# Shaping a minibinder against a YCII-related protein

The target is a YCII-related domain-containing protein from Ktedonobacteria: MFDIPENMIVYYLRLLKRGPNWTPEETPELEQLQSAHLAYGQKLRAEGKLIINGPLIDNGYLRGCGIFRTASLEEAQALSDADPAVQAGRLVSEVHPWMTFKGIFPD

The starting binder has 67 residues: SLSPERRANLRLMYDIAERELARLEAAGGLPEDQTSIEIDRVLIAIAGSLLSDDPAERSRFPYDFKN

Computed backbone of the complex, before any changes:
Amino acid sequence: MFDIPENMIVYYLRLLKRGPNWTPEETPELEQLQSAHLAYGQKLRAEGKLIINGPLIDNGYLRGCGIFRTASLEEAQALSDADPAVQAGRLVSEVHPWMTFKGIFPD
Amino acid sequence: SLSPERRANLRLMYDIAERELARLEAAGGLPEDQTSIEIDRVLIAIAGSLLSDDPAERSRFPYDFKN
């Protein structure tokens, strides 16, 4: 672990990308998966684990993002991997430590 | 609504990410830079949404500041 400057804080930044089971189609099954994915994000935000999350709407393979406020990278990665869309292989999750200025988000 | 200090910090985050993204893309968008490029795009999207005057844009990234 490295020293963190006094005016900085570490969050864990989530990247959600197209997974091996990604398809462009709209089906009832994919709609149900999307609803479960959204509900999971709401749950994590209500628990204080996820500060913010949402979609990227360009036509790239990077589909979504989030910022975790967790005690460790390992906790953030585990929470991200438990996402129903990740479990189904529709998305793949990467989580990276991100050092930034204090005061961007509430403590 | 965002405090003046938080707005300033979000603007700084946006500006830094935008400058870094432009530099990395001008360098060719190399494979070893792709994670940094993706992170910068995410930071721009989040900060841009939070700073926007457009209610639709602000609602794209719902958040809860309970803690």

The site is a largely nonpolar face of the target's strands, including L13, I52, C65 and W98, bordered by R45 and a loop from K102 to P106. The binder meets it with two helices and a loop near its own C-terminus. All structures and outcomes here come from a computational model and, though plausible, remain untested. Each variant is built on, and compared with, the best design so far: the incumbent.

## E to D at position 38

What does a shorter acid do in the binder's second helix?

Result: The swap is predicted to be neutral and is not kept. Like E38, D38 forms a salt bridge with target K17 and a hydrogen bond with target Y61, so either length seems to serve.

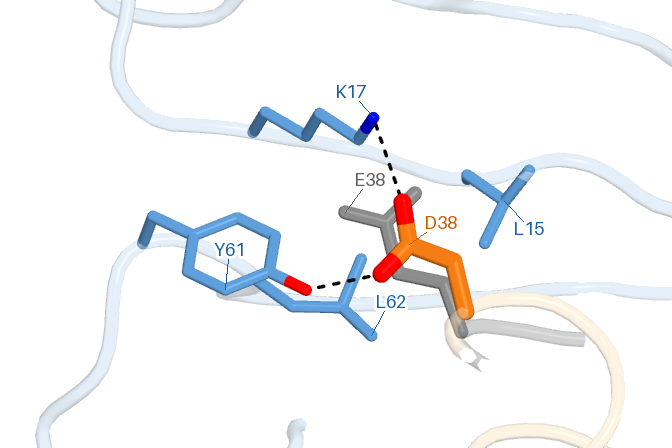
E to D at position 38 beside target L15, K17, Y61 and L62, with the old side chain gray, the new one orange and the target blue. Each close-up shows one of several predicted models, with close polar atoms joined by dashes; a bond that most other predictions lack is treated as absent in the text.

## R to W at position 6

How does tryptophan fare in the first helix?

Result: This variant ranks far lower. R6 lies against target I104 and P106 and hydrogen-bonds to the backbone of G103 and I104. With W6, the model finds no reliable placement for the binder. A rigid ring may be unable to replace a flexible donor here.

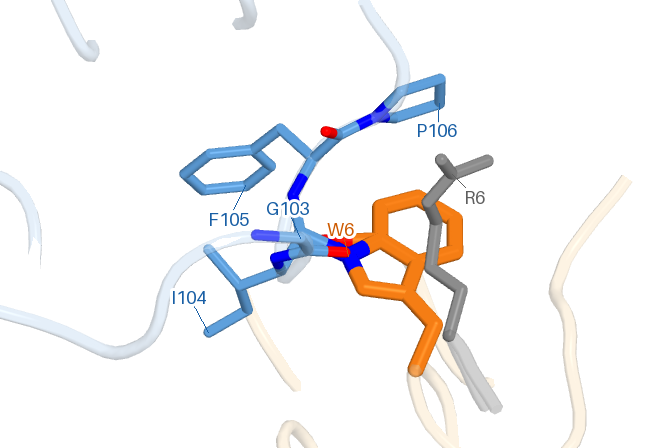
R to W at position 6, with target G103 to P106.

## R to M at position 6 and F to Y at position 61

What happens when the first helix and the loop change together?

Result: Predicted binding is weaker. M6, unable to donate arginine's hydrogen bonds, only grazes target G103 and I104. F61 rests on target I52, N53, G54 and C65, whereas the tyrosine finds no lasting contact, and the binder shifts. Either swap could be responsible.

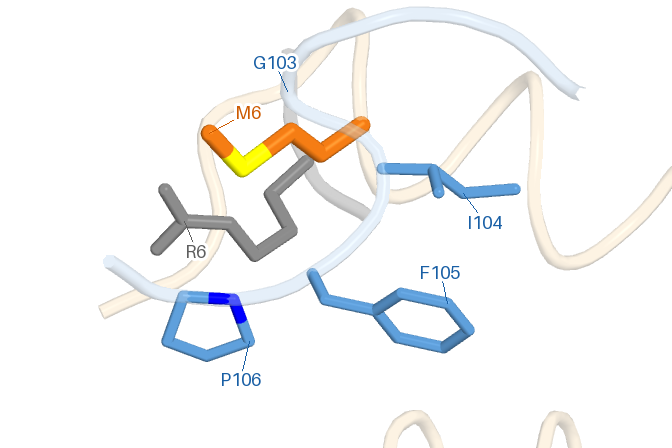
R to M at position 6, with target G103 to P106.

## L to M at position 50

What does methionine do late in the second helix?

Result: The variant is a better predicted binder and becomes the incumbent. L50 touches target I52, while M50 reaches both I52 and F105. The longer, flexible side chain may help by spanning these nonpolar residues.

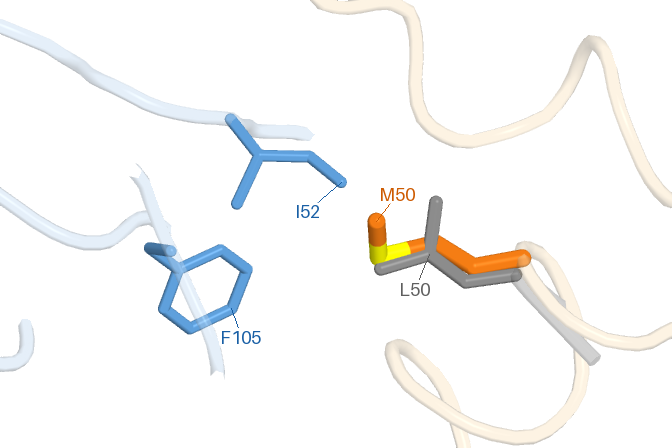
L to M at position 50, with target I52 and F105.

## V to Y at position 42

How about an aromatic ring midway along the second helix?

Result: It is far inferior by the score. V42 sits against target L15 and C65, and with Y42 no dependable complex is modelled. There is probably too little room against the strands for tyrosine.

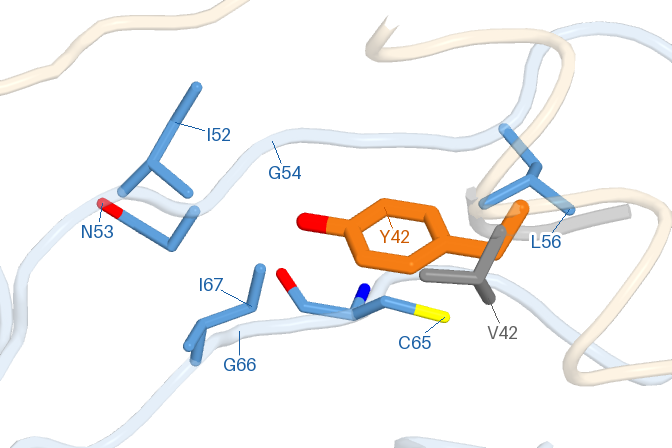
V to Y at position 42, with target I52, N53, G54, L56, C65, G66 and I67.

## F to V at position 61

What follows from a smaller nonpolar residue in the loop?

Result: Predicted binding is much weaker. F61 covers target I52 to G54 and C65, but valine leaves the binder's position uncertain. Short and branched near the backbone, it likely cannot reach into that patch.

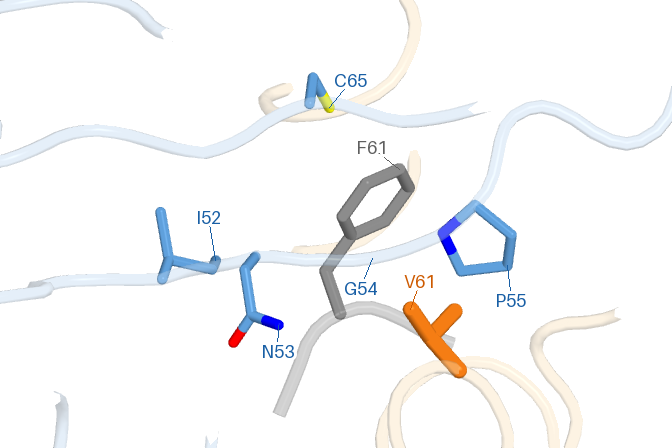
F to V at position 61, laid onto the earlier design's pose, with target I52 to P55 and C65.

## P to Y at position 62 and K to E at position 66

What do a ring and a charge reversal do to the binder's loop?

Result: The pair ranks higher, and both swaps pass into the new incumbent. P62 touches only target R45. Y62 adds target L38, N53 and G54, and forms a backbone-to-backbone hydrogen bond with N53. Unlike proline, tyrosine has a backbone NH to offer.

Binder D64 gains a salt bridge with target R45, while binder R41 loses one with target D58. Position 66 makes no stable contact before or after. The contacts point toward Y62, but neither swap is tested alone.

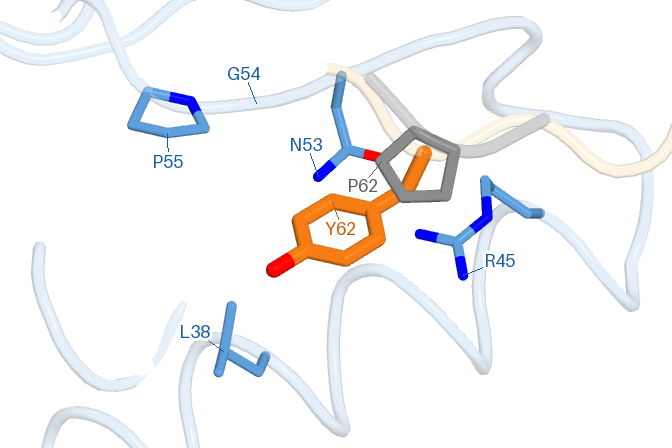
P to Y at position 62, with target L38, R45 and N53 to P55.

## F to E at position 61

How does an acid fare at this loop position?

Result: It makes a much poorer predicted binder. The incumbent's F61 contacts target I52, N53, G54, L56 and C65. E61 holds none of them, and the binder moves. Burying a charge on this patch is probably too costly.

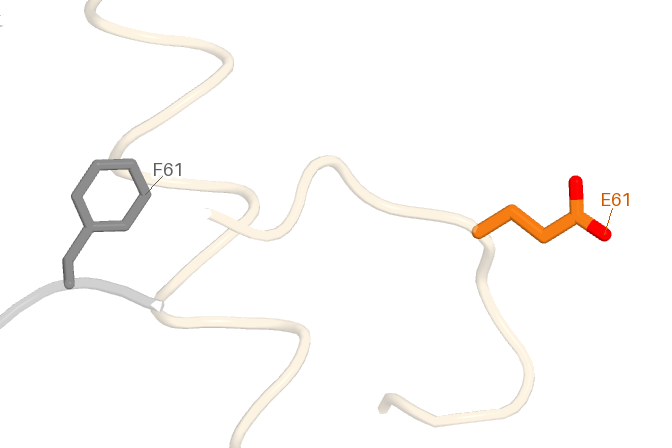
F to E at position 61, with the old binder laid onto the new pose and no target residue near enough to draw.

## N to L at position 9

What if a polar residue in the first helix turns nonpolar?

Result: The swap is predicted to be deleterious. L9 keeps asparagine's contacts with target G103 and I104 and adds F101, but cannot make its hydrogen bond to the G103 backbone. Although binder R6 picks up a bond there, binder D64 loses its salt bridge. The added packing apparently does not cover the losses.

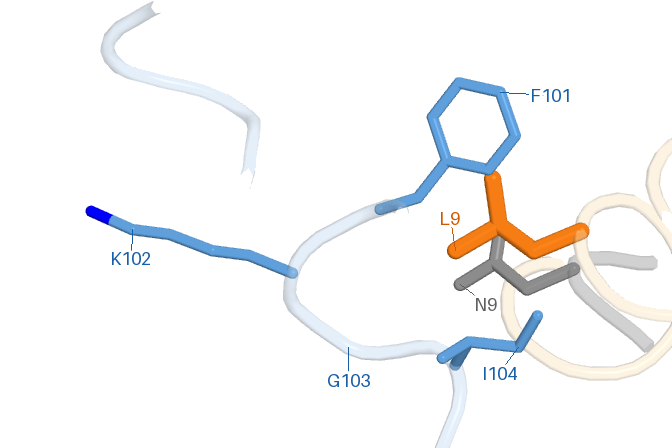
N to L at position 9, with target F101 to I104.

## F to Y at position 61

What does one added hydroxyl do by itself?

Result: The variant ranks far below the incumbent. The tyrosine leaves phenylalanine's patch and merely brushes target P55 and I57 as the binder shifts. The patch may have neither room nor a bonding partner for the hydroxyl.

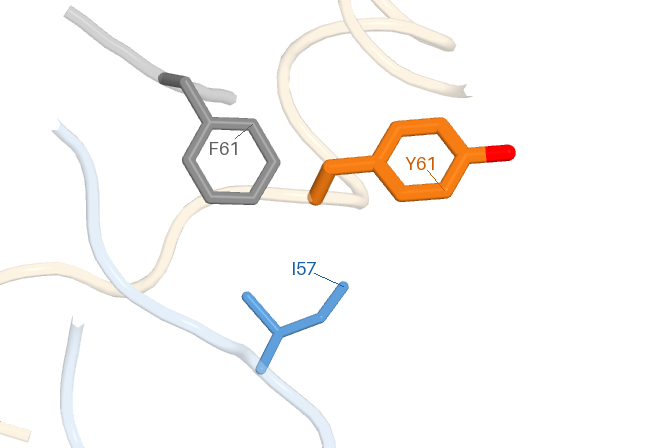
F to Y at position 61, with the old binder laid onto the new pose and target I57 drawn.

## L to A at position 43

What comes of trimming a side chain in the second helix?

Result: Predicted binding weakens sharply. L43 packs against target L13 and W98, whereas A43 scarcely reaches W98. The swap likely leaves a gap in the nonpolar center of the interface.

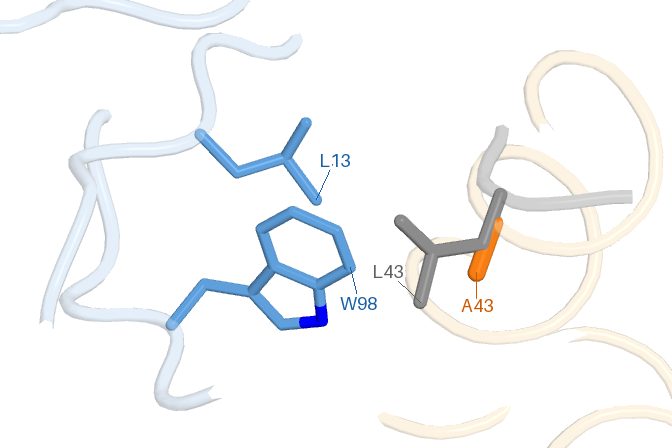
L to A at position 43, with target L13 and W98.

## Y to W at position 62

How does a larger ring compare in the loop?

Result: Tryptophan is markedly inferior by the score. W62 keeps target R45 and N53 and adds I52, but gives up L38, G54 and the backbone hydrogen bond. Its bulk may push the loop out of alignment with the target's strand.

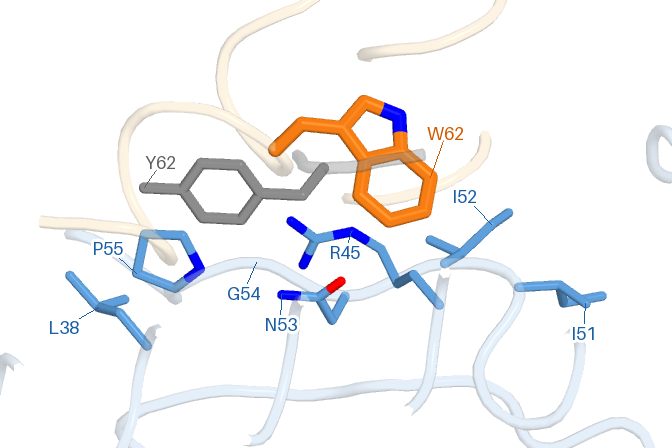
Y to W at position 62, with target L38, R45 and I51 to P55.

## T to Y at position 35

What does tyrosine do near the start of the second helix?

Result: This is a far poorer predicted binder. Both residues touch target H96, but binder I39 now loses H96, and binder V42 and L43 lose target L13. The ring may prop the helix away from the strands.

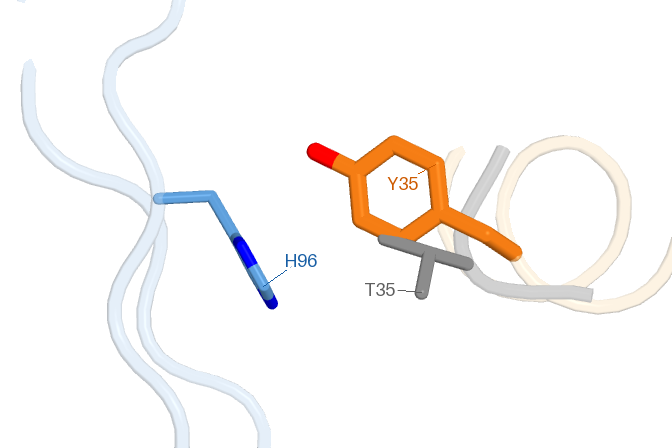
T to Y at position 35, with target H96.

## R to N at position 6 and M to Q at position 50

What happens with an amide in each helix?

Result: Together they are predicted to be strongly deleterious. N6 loses arginine's packing on target I104 and P106, only skimming G103 and I104. Q50 loses methionine's hold on target I52 and F105. Asparagine may be too short and glutamine too polar, but their effects cannot be separated.

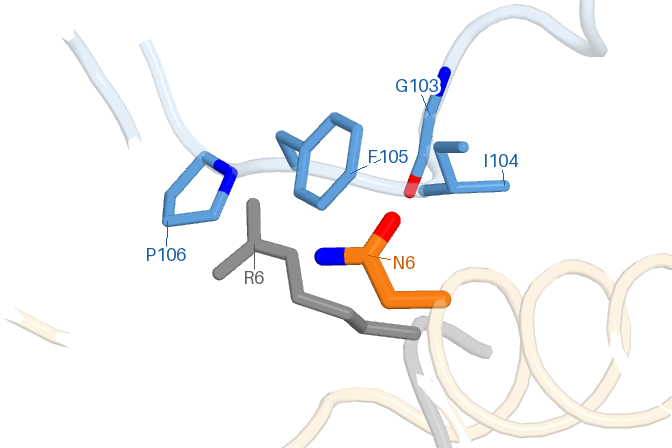
R to N at position 6, with target G103 to P106.

## I to V at position 16

What does removing one methyl group from the first helix do?

Result: The rank is about the same, and the incumbent stays. I16 touches target F101 and V16 makes no consistent contact, suggesting that this contact contributes little.

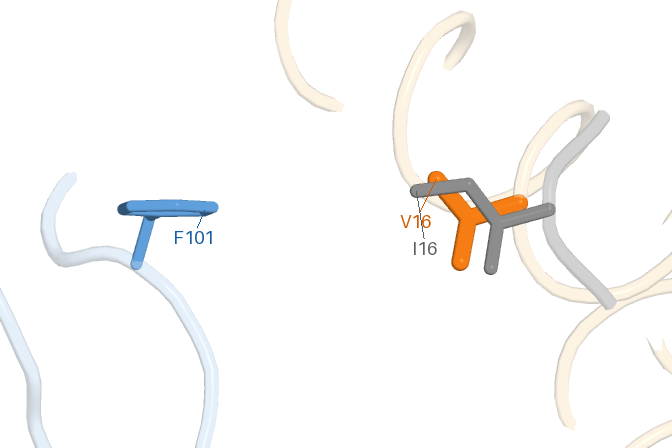
I to V at position 16, with target F101.

## I to T at position 16 and F to L at position 61

How do threonine in the helix and leucine in the loop fare together?

Result: Predicted binding is essentially unchanged, and neither swap is kept. T16 lets go of target F101. L61 retains target I52 and G54, though not N53, L56 or C65. Leucine, longer than valine and still nonpolar, seems to fill enough of the patch.

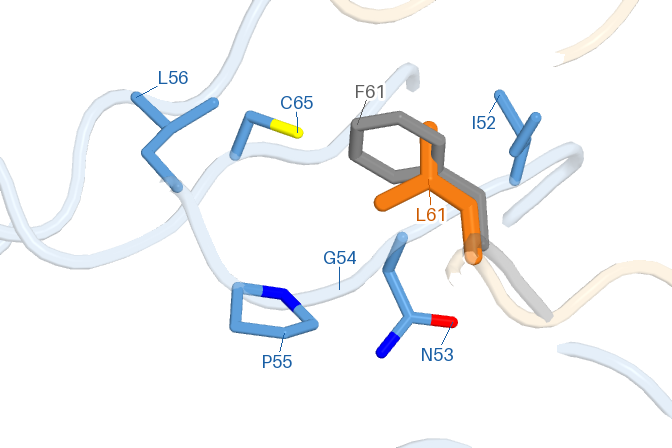
F to L at position 61, with target I52 to L56 and C65.

## F to R at position 61 and D to L at position 64

What if the loop gains a base and loses an acid?

Result: The variant ranks much lower. R61 abandons phenylalanine's patch and hardly touches target I57. L64 trades the salt bridge with target R45 for packing on I52 and G54, and the binder shifts. This resembles the other polar swaps at 61, though L64 may share the blame.

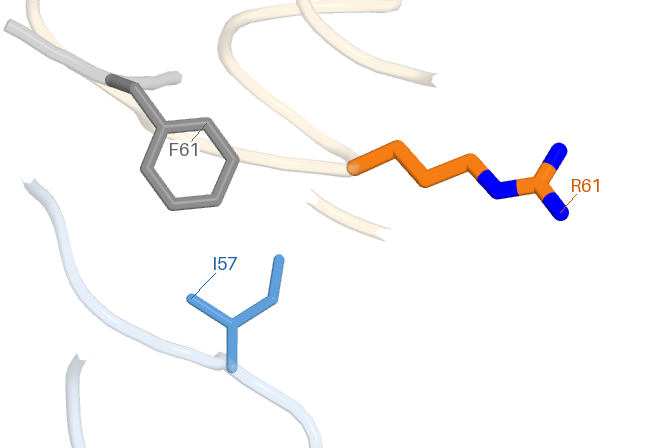
F to R at position 61, with the old binder laid onto the new pose and target I57 drawn.

## M to L at position 50

What does restoring the original leucine do?

Result: The swap is predicted to be beneficial and gives a new incumbent. L50 keeps target I52 and drops methionine's contact with F105, so the contacts do not explain the gain. The opposite swap also ranked higher earlier. The altered loop may have changed the preference, or the difference may reflect variability in the model.

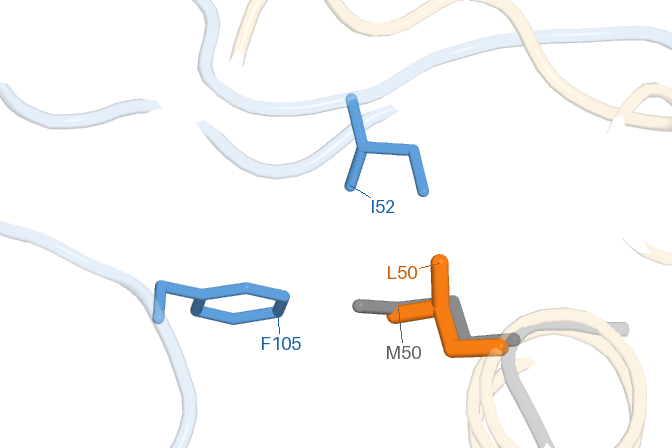
M to L at position 50, with target I52 and F105.

## What the target wants from a binder

The best design overall is: SLSPERRANLRLMYDIAERELARLEAAGGLPEDQTSIEIDRVLIAIAGSLLSDDPAERSRFYYDFEN

It ranks far above the start, differing only by P to Y at position 62 and K to E at position 66.

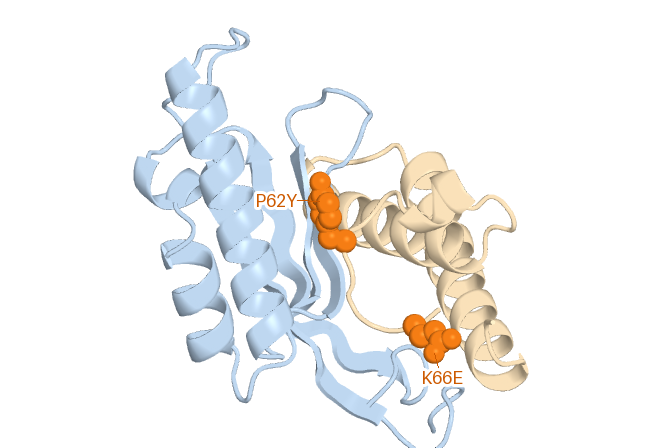
The final complex, with the target pale blue, the binder pale orange and the side chains that differ from the start as orange spheres.

The predictions favor a close nonpolar fit between the binder's second helix and the target's strands: compact residues at 35 and 42, leucine rather than alanine at 43, and leucine or methionine at 50. An acid of either length at 38 pairs with target K17.

In the binder's loop, they favor phenylalanine at 61, with leucine apparently tolerated. The best design also has Y62 bonded through its backbone to target N53, and D64 paired with target R45. In the first helix, R6 and N9 suit the target's loop around G103 and I104, while position 16 is forgiving.

The changes to avoid, by these predictions, are tyrosine at 35 or 42, tryptophan at 6 or 62, loss of the hydrogen-bonding side chain at 9, and short, polar or charged side chains at 61.